Interviewer: The starting design is a 70-residue minibinder against L-threonylcarbamoyladenylate synthase from Bifidobacteriaceae.

Target: MSKICNISEESLQMAAQIINEGGVIVVPTDTVYGVACDPFNEAAVAKIYELKRRPRTKALQILMSGVEDLEKLGLYLPSPLDILGKKFLPGGYSPIARAKKGSVASNLATLCKTNETDAQNNAQNDAQNDAQTQATQATQATQATQGVRVPDCPELMQILRVTGPLAASSANRSGNESADSVEEAFAAFGNEIPLYLNAGPTRSHVASTVVGADSKDEDGIVILREGVISEREIREALRK

Starting binder: SERARQNQEILRKIKAFIRELKELGLSLDEVNAREREFAREHKDELEALGEEFGVDAEDDVQDMARQAAQ

Structure prediction before any mutation:
């Protein structure tokens, strides 16, 4: 039987246990309620896609309690996204992190492995040109990526401190309106999700601003989604 | 480069599309229909943008479009 609980020591322990066991929970955020799971658990991530009826091509973000969680995830913010992080995190800034080569990031079930060029180069050059292949990959290939954010939501921070970083998506079936309350999330998923953590209606409905690194841009960035932080604010922060 | 030029072009189109939606005052259903048409018309450009930056570019456009309706 599913439980809807206010945030307490008991409900946080339940959340941590469910996440550790590969389950899915509903959490409050600074924008909308989210469905969340362990980003390293492939079966748990698959459950989110099934619950939402979300295409597997649509990436999930990782919610972090702080930028220091990047190290635990094997991720880093390429310049100048790290500079922006100092100004806008926690908050409505969603940088596109990159995986550190050889790190635990390769075990993330959410990692975006869209670079077919890396696969082609590895298969094509594998046997005869290992040193050249490594140099070519460093200069030509895009790295595996993972969108991240440090939300400005005290209730979610309490959850993240006990669960660790969480893979997340909005708490609605694909194509339906997102949930602004735990009641709306429960109406969408009912007993399919064991725990719904309540923190009341969400305060902001404006999405985060998604920023990637782009060396060809004058400021070294691309604004992939302009949300609560304007492009002007982002670029002015870099020009100081 | 040609890829950099194509990316800048689709980013301009996205900005223009979102600006138009903000001006029109459409219902959420109307906004969603327009976003699906935009995504269909620019499928290859959005896929290329997303592949270069490791995002789902259509998903980001969809979020911006829904925000414009509010």
């Amino acid at each position: 039987m599913s439980k809807i609980c206010n945030i307490s020591e008991e409900s946080l322990q339940m959340a941590a246990q469910i996440i550790n066991e590969g389950g899915v929970i509903v959490v409050p955020t600074d924008t909308v309620y989210g469905v969340a799971c362990d980003p390293f658990n492939e079966a748990a991530v698959a459950k989110i896609y099934e619950l939402k009826r979300r295409p597997r091509t649509k990436a999930l973000q990782i919610l972090m309690s702080g930028v220091e969680d990047l190290e635990k995830l094997g991720l880093y913010l390429p310049s100048p996204l790290d500079i922006l992080g100092k100004k806008f995190l926690p908050g409505g800034y969603s940088p596109i992190a990159r995986a550190k080569k050889g790190s635990v990031a390769s075990n993330l079930a959410t990692l975006c492995k869209t670079n077919e060029t890396d696969a082609q180069n590895n298969a094509q050059n594998d046997a005869q040109n290992d040193a050249q292949t490594q140099a070519t990959q460093a200069t030509q290939a895009t790295q595996a990526t993972q969108g991240v954010r440090v939300p400005d939501c005290p209730e979610l921070m309490q959850i993240l401190r006990v669960t660790g970083p969480l893979a997340a998506s909005s708490a609605n079936r694909s194509g339906n309106e997102s949930a602004d309350s735990v009641e709306e999330a429960f109406a969408a998923f009912g007993n399919e999700i064991p725990l719904y953590l309540n923190a009341g209606p969400t305060r902001s409905h404006v999405a985060s601003t998604v920023v990637g690194a782009d060396s060809k841009d004058e400021d070294g960035i691309v604004i992939l989604r302009e949300g609560v932080i304007s492009e002007r604010e982002i670029r002015e922060a870099l020009r100081k | 480069s040609e890829r950099a030029r194509q990316n800048q072009e689709i980013l301009r189109k996205i900005k223009a599309f979102i600006r138009e939606l903000k001006e029109l005052g459409l219902s959420l259903d109307e906004v969603n229909a327009r976003e699906r048409e935009f995504a269909r018309e620019h499928k290859d450009e959005l896929e290329a943008l997303g592949e270069e930056f490791g995002v789902d570019a259509e998903d980001d456009v969809q979020d911006m479009a829904r925000q414009a309706a509010q």

How does it sit?

Designer: All the structures and outcomes here are computed predictions, and none is measured. From binder helix 1, Ala4 and Leu11 rest on target Lys216 and Val222, while Lys15 pairs with target Glu231. Binder Leu49, Phe53 and Val55 gather around target Leu224, on a strand. Binder Asp56 lies against target Lys58, and Asp59 forms salt bridges with that lysine and target Arg54. Along binder helix 3, Asp60, Asp63 and Met64 surround target Arg225, and Gln67 meets target Val206 and Ala207.

Interviewer: What does the binder mutation F53Y do?

Designer: It is predicted to be neutral, so Phe53 stays. Either ring on helix 2 covers target Val222 and Leu224, suggesting the added hydroxyl is simply tolerated.

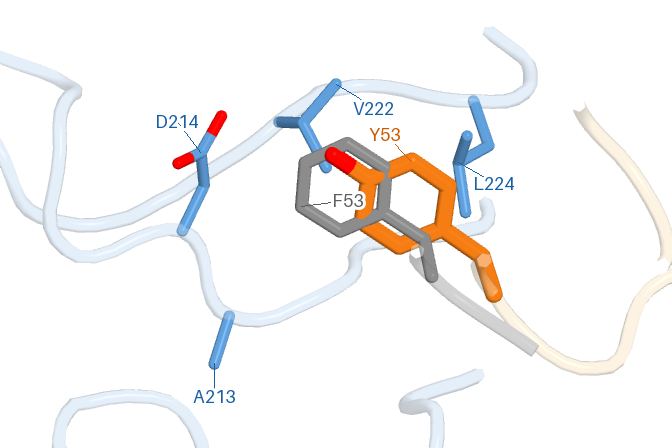
F53Y, with the old side chain gray, the new one orange, and target residues including Val222 and Leu224 blue. Each close-up shows one of several predicted models, with close polar atoms joined by dashes; the text counts only contacts that most of the models share.

Interviewer: And M64S+Q67K?

Designer: The modelled interaction gets weaker, and both are dropped. Binder Met64 originally leans on target Arg225, and Gln67 hydrogen-bonds to the backbone of target Ala207. The mutant cannot be placed reliably, so lost packing or an unwelcome positive charge is only a possible cause.

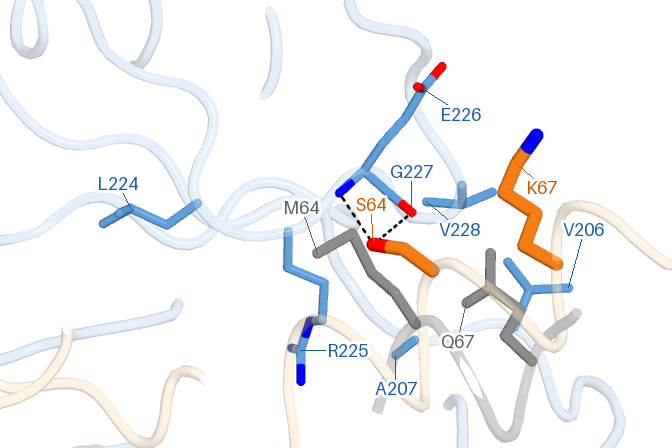
M64S+Q67K with target Val206, Ala207 and Arg225.

Interviewer: What about L49K+G54A?

Designer: That pair is expected to reduce affinity sharply and is discarded. With no dependable pose, I can only infer why. Lysine puts charge where binder Leu49 meets the hydrophobic target Leu224, and alanine may strain the binder loop where Gly54 grazes the target.

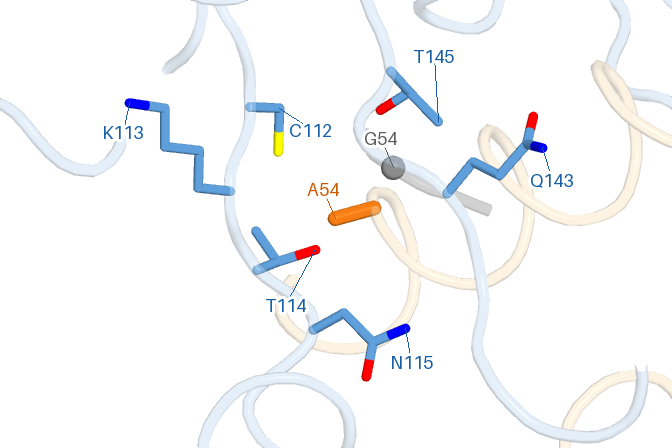
G54A overlaid on the earlier pose, near target Cys112, Thr114 and Thr145.

Interviewer: How does S1L+Q8D fare?

Designer: Predicted affinity is about the same, and neither is kept. Binder Ser1 and Gln8 only brush target Lys216 and Asp214, and their replacements make no lasting contact, so little seems at stake.

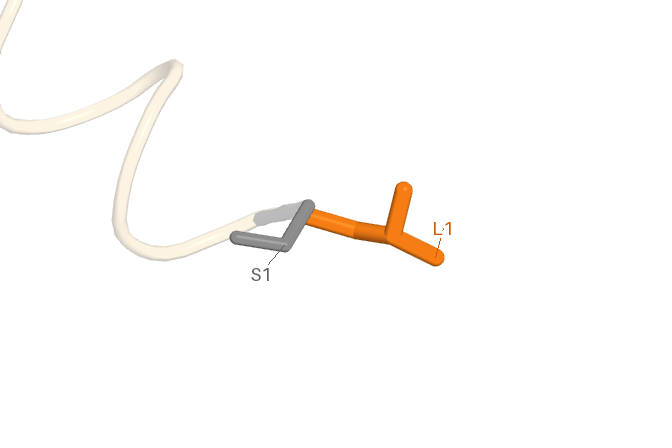
S1L, with the old binder overlaid on the new pose and no target residue close enough to draw.

Interviewer: What happens with D56E?

Designer: By the model, this mutant is far less likely to bind, so Asp56 stays. That binder loop residue sits against target Lys58, whereas the glutamate version has no trustworthy placement. The charge is unchanged, which points to side-chain length or loop geometry.

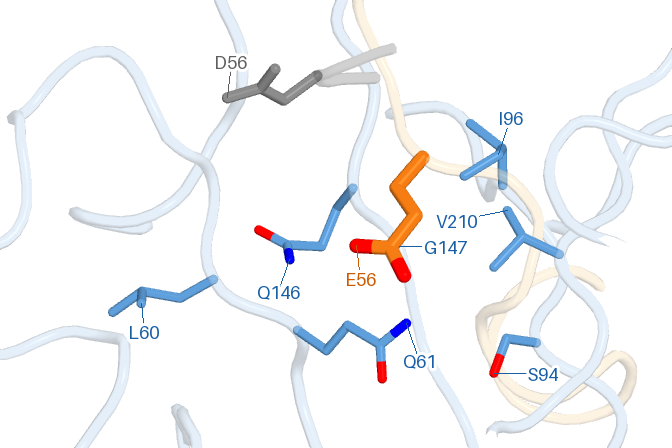
D56E overlaid on the earlier pose, with target Leu60, Gln61 and Ile96.

Interviewer: And D60N?

Designer: The modelled interaction gets much stronger, and this becomes the working design. Binder Asp60 forms a salt bridge with target Arg225. Asn60 gives that up but still lies against the arginine, and it hydrogen-bonds to the backbone of target Leu224. An amide can donate a hydrogen bond and costs less to bury than a carboxylate, which may suit this strand. Binder Asp56 also gains a salt bridge with target Lys58.

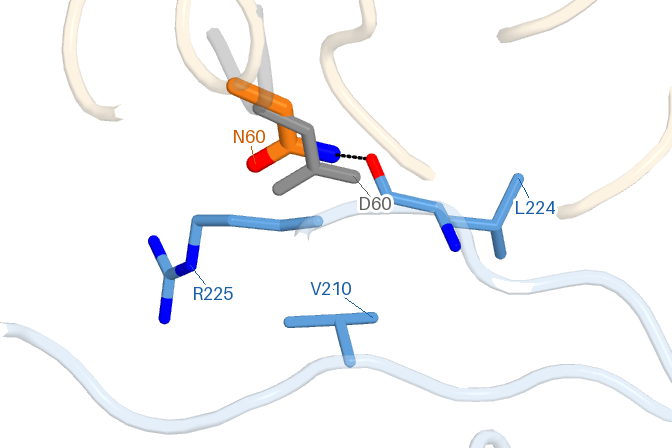
D60N beside target Val210, Leu224 and Arg225.

Interviewer: From there, what does V55M+Q67I do?

Designer: It is predicted to be strongly deleterious and is left behind. Binder Val55 nestles against target Ile96 and Leu224, and Gln67 against target Val206. The mutant's pose is uncertain. Methionine might crowd the loop, or branched isoleucine might fit helix 3 poorly.

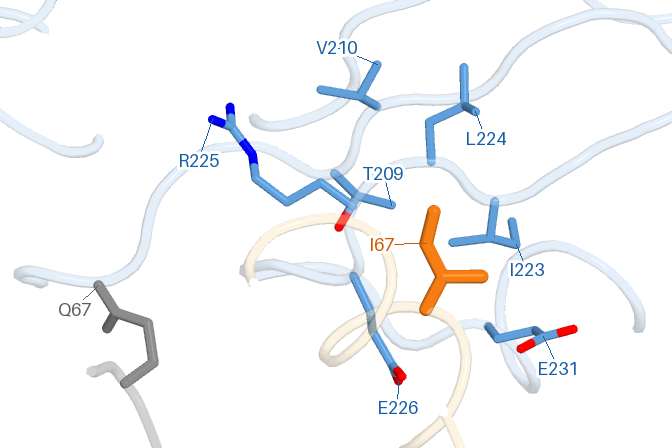
Q67I overlaid on the earlier pose, with target Leu224, Arg225 and Glu226.

Interviewer: What about A4D+F53A?

Designer: Expected affinity falls steeply, so the working design stands. Binder Ala4 touches target Lys216, and Phe53 covers target Asp214, Val222 and Leu224. Removing the ring plausibly uncovers that patch, but no reliable pose emerges and the two effects cannot be separated.

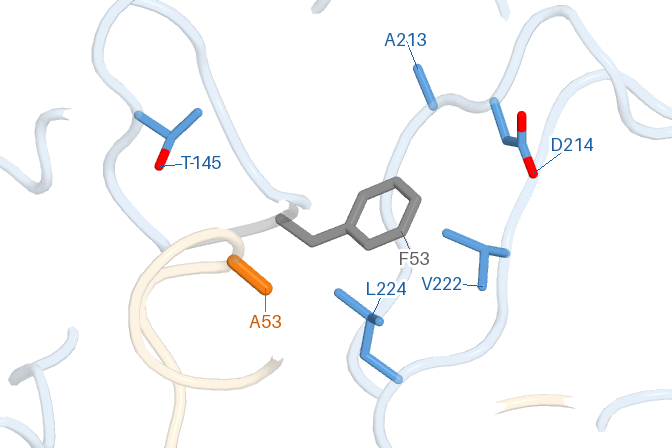
F53A with target Asp214, Val222 and Leu224.

Interviewer: And D56E+D59Q?

Designer: The modelled interaction becomes far weaker, and neither is retained. Binder Asp56 and Asp59 pair with target Lys58 and Arg54, while the mutant has no settled placement. D56E is already unfavorable alone in the starting design, so the cost of neutralizing position 59 is unclear.

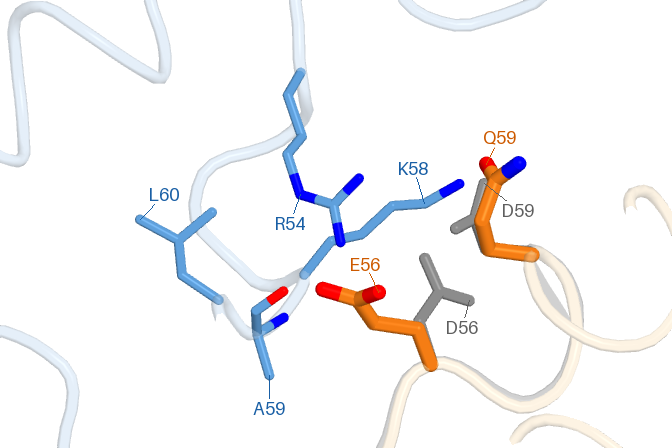
D56E+D59Q overlaid on the earlier pose, near target Arg54 and Lys58.

Interviewer: How does K15N fare?

Designer: It is expected to reduce affinity, so Lys15 remains. That lysine reaches from binder helix 1 to form a salt bridge with Glu231 on a target helix. Asparagine, shorter and uncharged, hardly reaches it, which probably explains the loss.

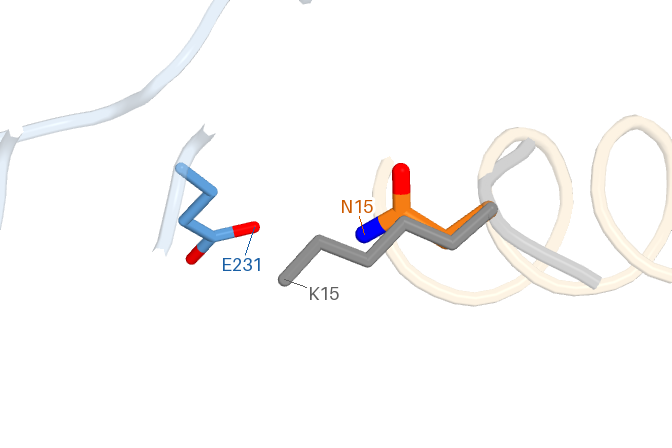
K15N with target Glu231.

Interviewer: What does Q8E+E51L do?

Designer: The model makes this mutant much less likely to bind, and it is set aside. Binder Gln8 has no persistent contact, Glu51 only skims target Thr114, and the new pose is unresolved. The contacts do not explain this result.

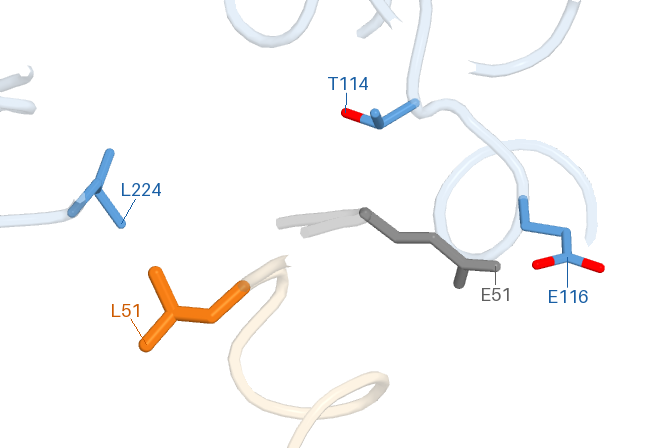
E51L overlaid on the earlier pose, near target Thr114, Glu116 and Leu224.

Interviewer: And A4Q+D59V?

Designer: The prediction is strongly deleterious, so both are dropped. Binder Gln4 touches target Lys216 as alanine does, but Val59 loses the salt bridge to target Arg54, and binder Gln67 leaves target Val206. The missing charge pair is a plausible cause, though it is not isolated.

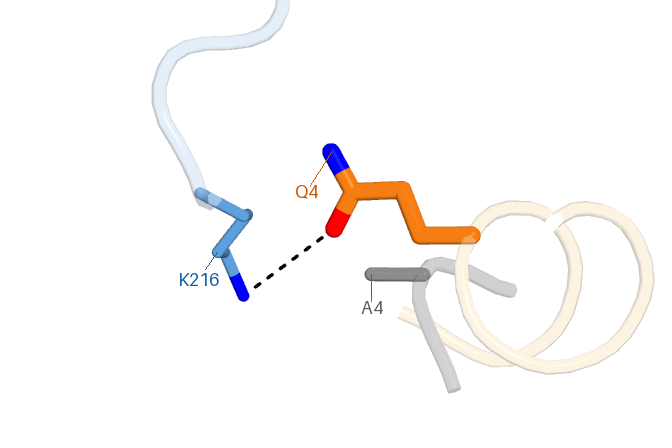
A4Q beside target Lys216.

Interviewer: What about A4Y+F53Y?

Designer: This pair is expected to enhance affinity, and both enter the working design. Binder Tyr4 keeps the contact with target Lys216 and adds packing and a hydrogen bond with target Asp214. Binder Tyr53 leaves that aspartate but still covers target Val222 and Leu224, although binder Leu11, Leu49 and Val55 lose their contacts with this patch. The neutral prediction for F53Y alone hints that Tyr4 matters more, but it comes from a different background.

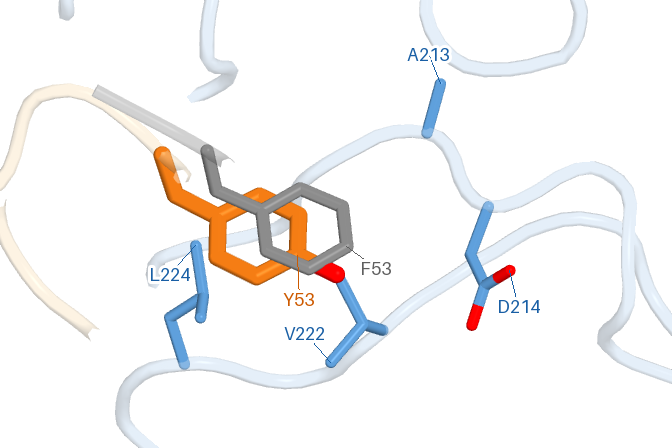
F53Y with target Asp214, Val222 and Leu224.

Interviewer: What happens with Y4K+D56S?

Designer: Modelled binding weakens greatly, and the working design is unchanged. The mutations remove the binder ring that meets target Asp214 and Lys216, along with the carboxylate now bridging target Arg54 and Lys58. Either loss could matter, and there is no credible pose to inspect.

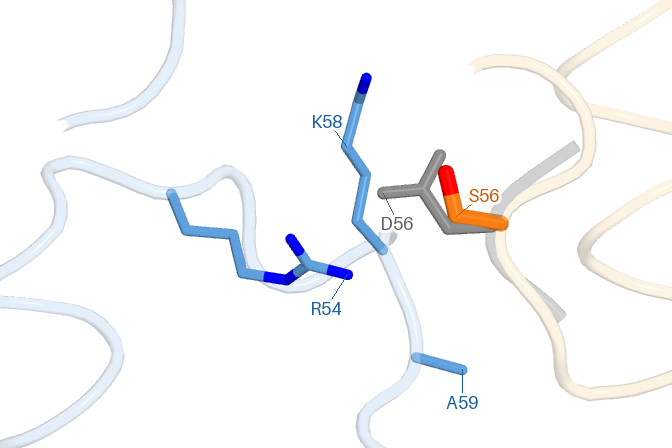
D56S overlaid on the earlier pose, near target Arg54, Lys58 and Ala59.

Interviewer: And D63E?

Designer: It is predicted to be neutral, and Asp63 stays. Binder Glu63 touches target Ala207 and Arg225 but lacks aspartate's salt bridge to that arginine. Meanwhile binder Val55 regains target Leu224, so packing may offset the loss.

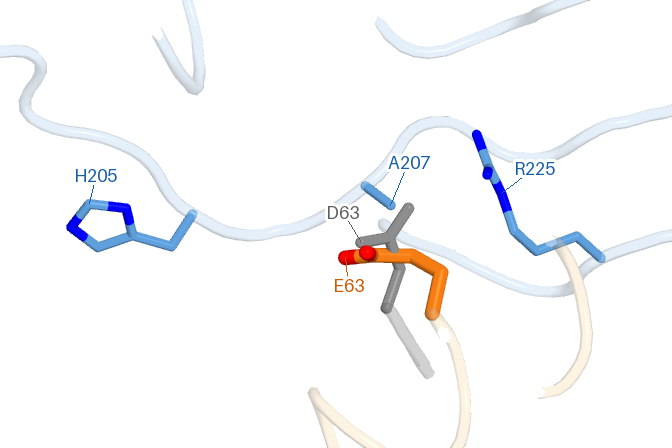
D63E beside target His205, Ala207 and Arg225.

Interviewer: How does D56V fare?

Designer: It is expected to reduce affinity greatly and is not kept. Valine loses the salt bridges to target Arg54 and Lys58 and finds no stable partner. The binder shifts, separating its Val55 from target Ile96 and its Asp59 from target Arg54. This suggests Asp56 anchors the surrounding loop.

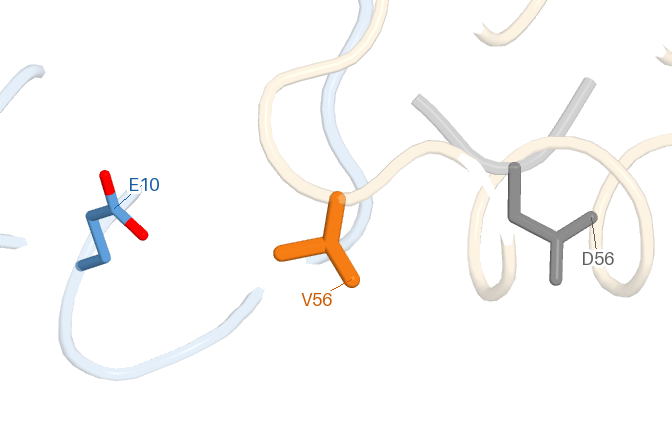
D56V, with the old binder overlaid on the new pose and target Glu10 drawn.

Interviewer: What about D59E+Q67M?

Designer: The pair is predicted to be beneficial and joins the working design. Binder Glu59 preserves the salt bridge with target Arg54. Where binder Gln67 touches target Val206, Met67 also reaches target Ala207, Gly227 and Val228, and binder Leu28 gains contact with target His205. Flexible, nonpolar methionine plausibly suits these loops, though neither mutation is assessed alone.

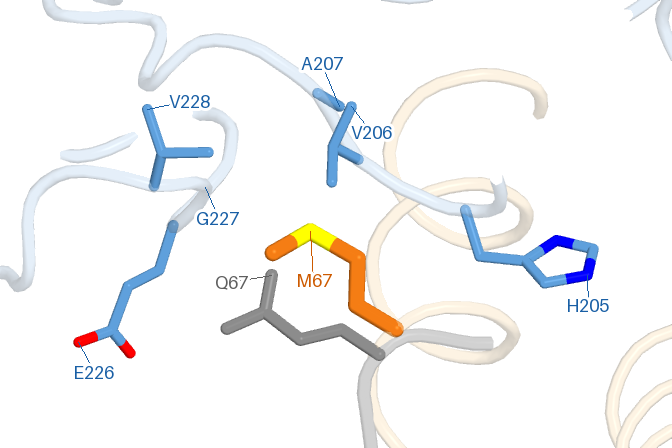
Q67M among target Val206, Ala207, Gly227 and Val228.

Interviewer: Which design comes out best overall?

Designer: The one carrying A4Y+F53Y+D59E+D60N+Q67M. Its modelled interaction is far stronger than the starting design's, and its interface is predicted with confidence.

Final binder: SERYRQNQEILRKIKAFIRELKELGLSLDEVNAREREFAREHKDELEALGEEYGVDAEENVQDMARMAAQ

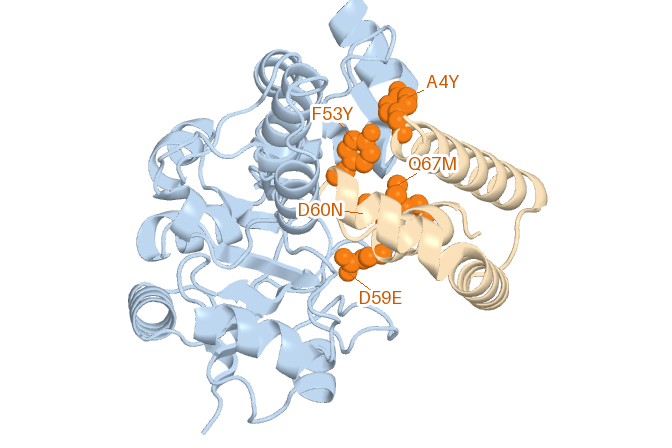
The final complex, with the target pale blue, the binder pale orange, and side chains that differ from the start as orange spheres.

Interviewer: So what does this target want from a binder?

Designer: The predictions favor acidic side chains facing target Arg54 and Lys58: aspartate specifically at binder position 56, and aspartate or glutamate at 59. At 60 they prefer neutral asparagine, which in the final design hydrogen-bonds to target Arg225 and the backbone of target Leu224. Either acid serves at 63, and lysine at 15 suits target Glu231.

They also favor an aromatic ring at binder position 53, over target Val222 and Leu224. Tyrosine at 4, beside target Asp214, and methionine at 67, between target Val206 and Val228, each belong to a favorable pair.

The clearest things to avoid in the binder are lengthening Asp56, making it hydrophobic, and trading Lys15 for a short, neutral residue. With less certainty, since the evidence comes from paired mutations, the predictions also argue against removing the ring at 53 or the charge at 59, or disturbing Leu49, Val55 and Met64.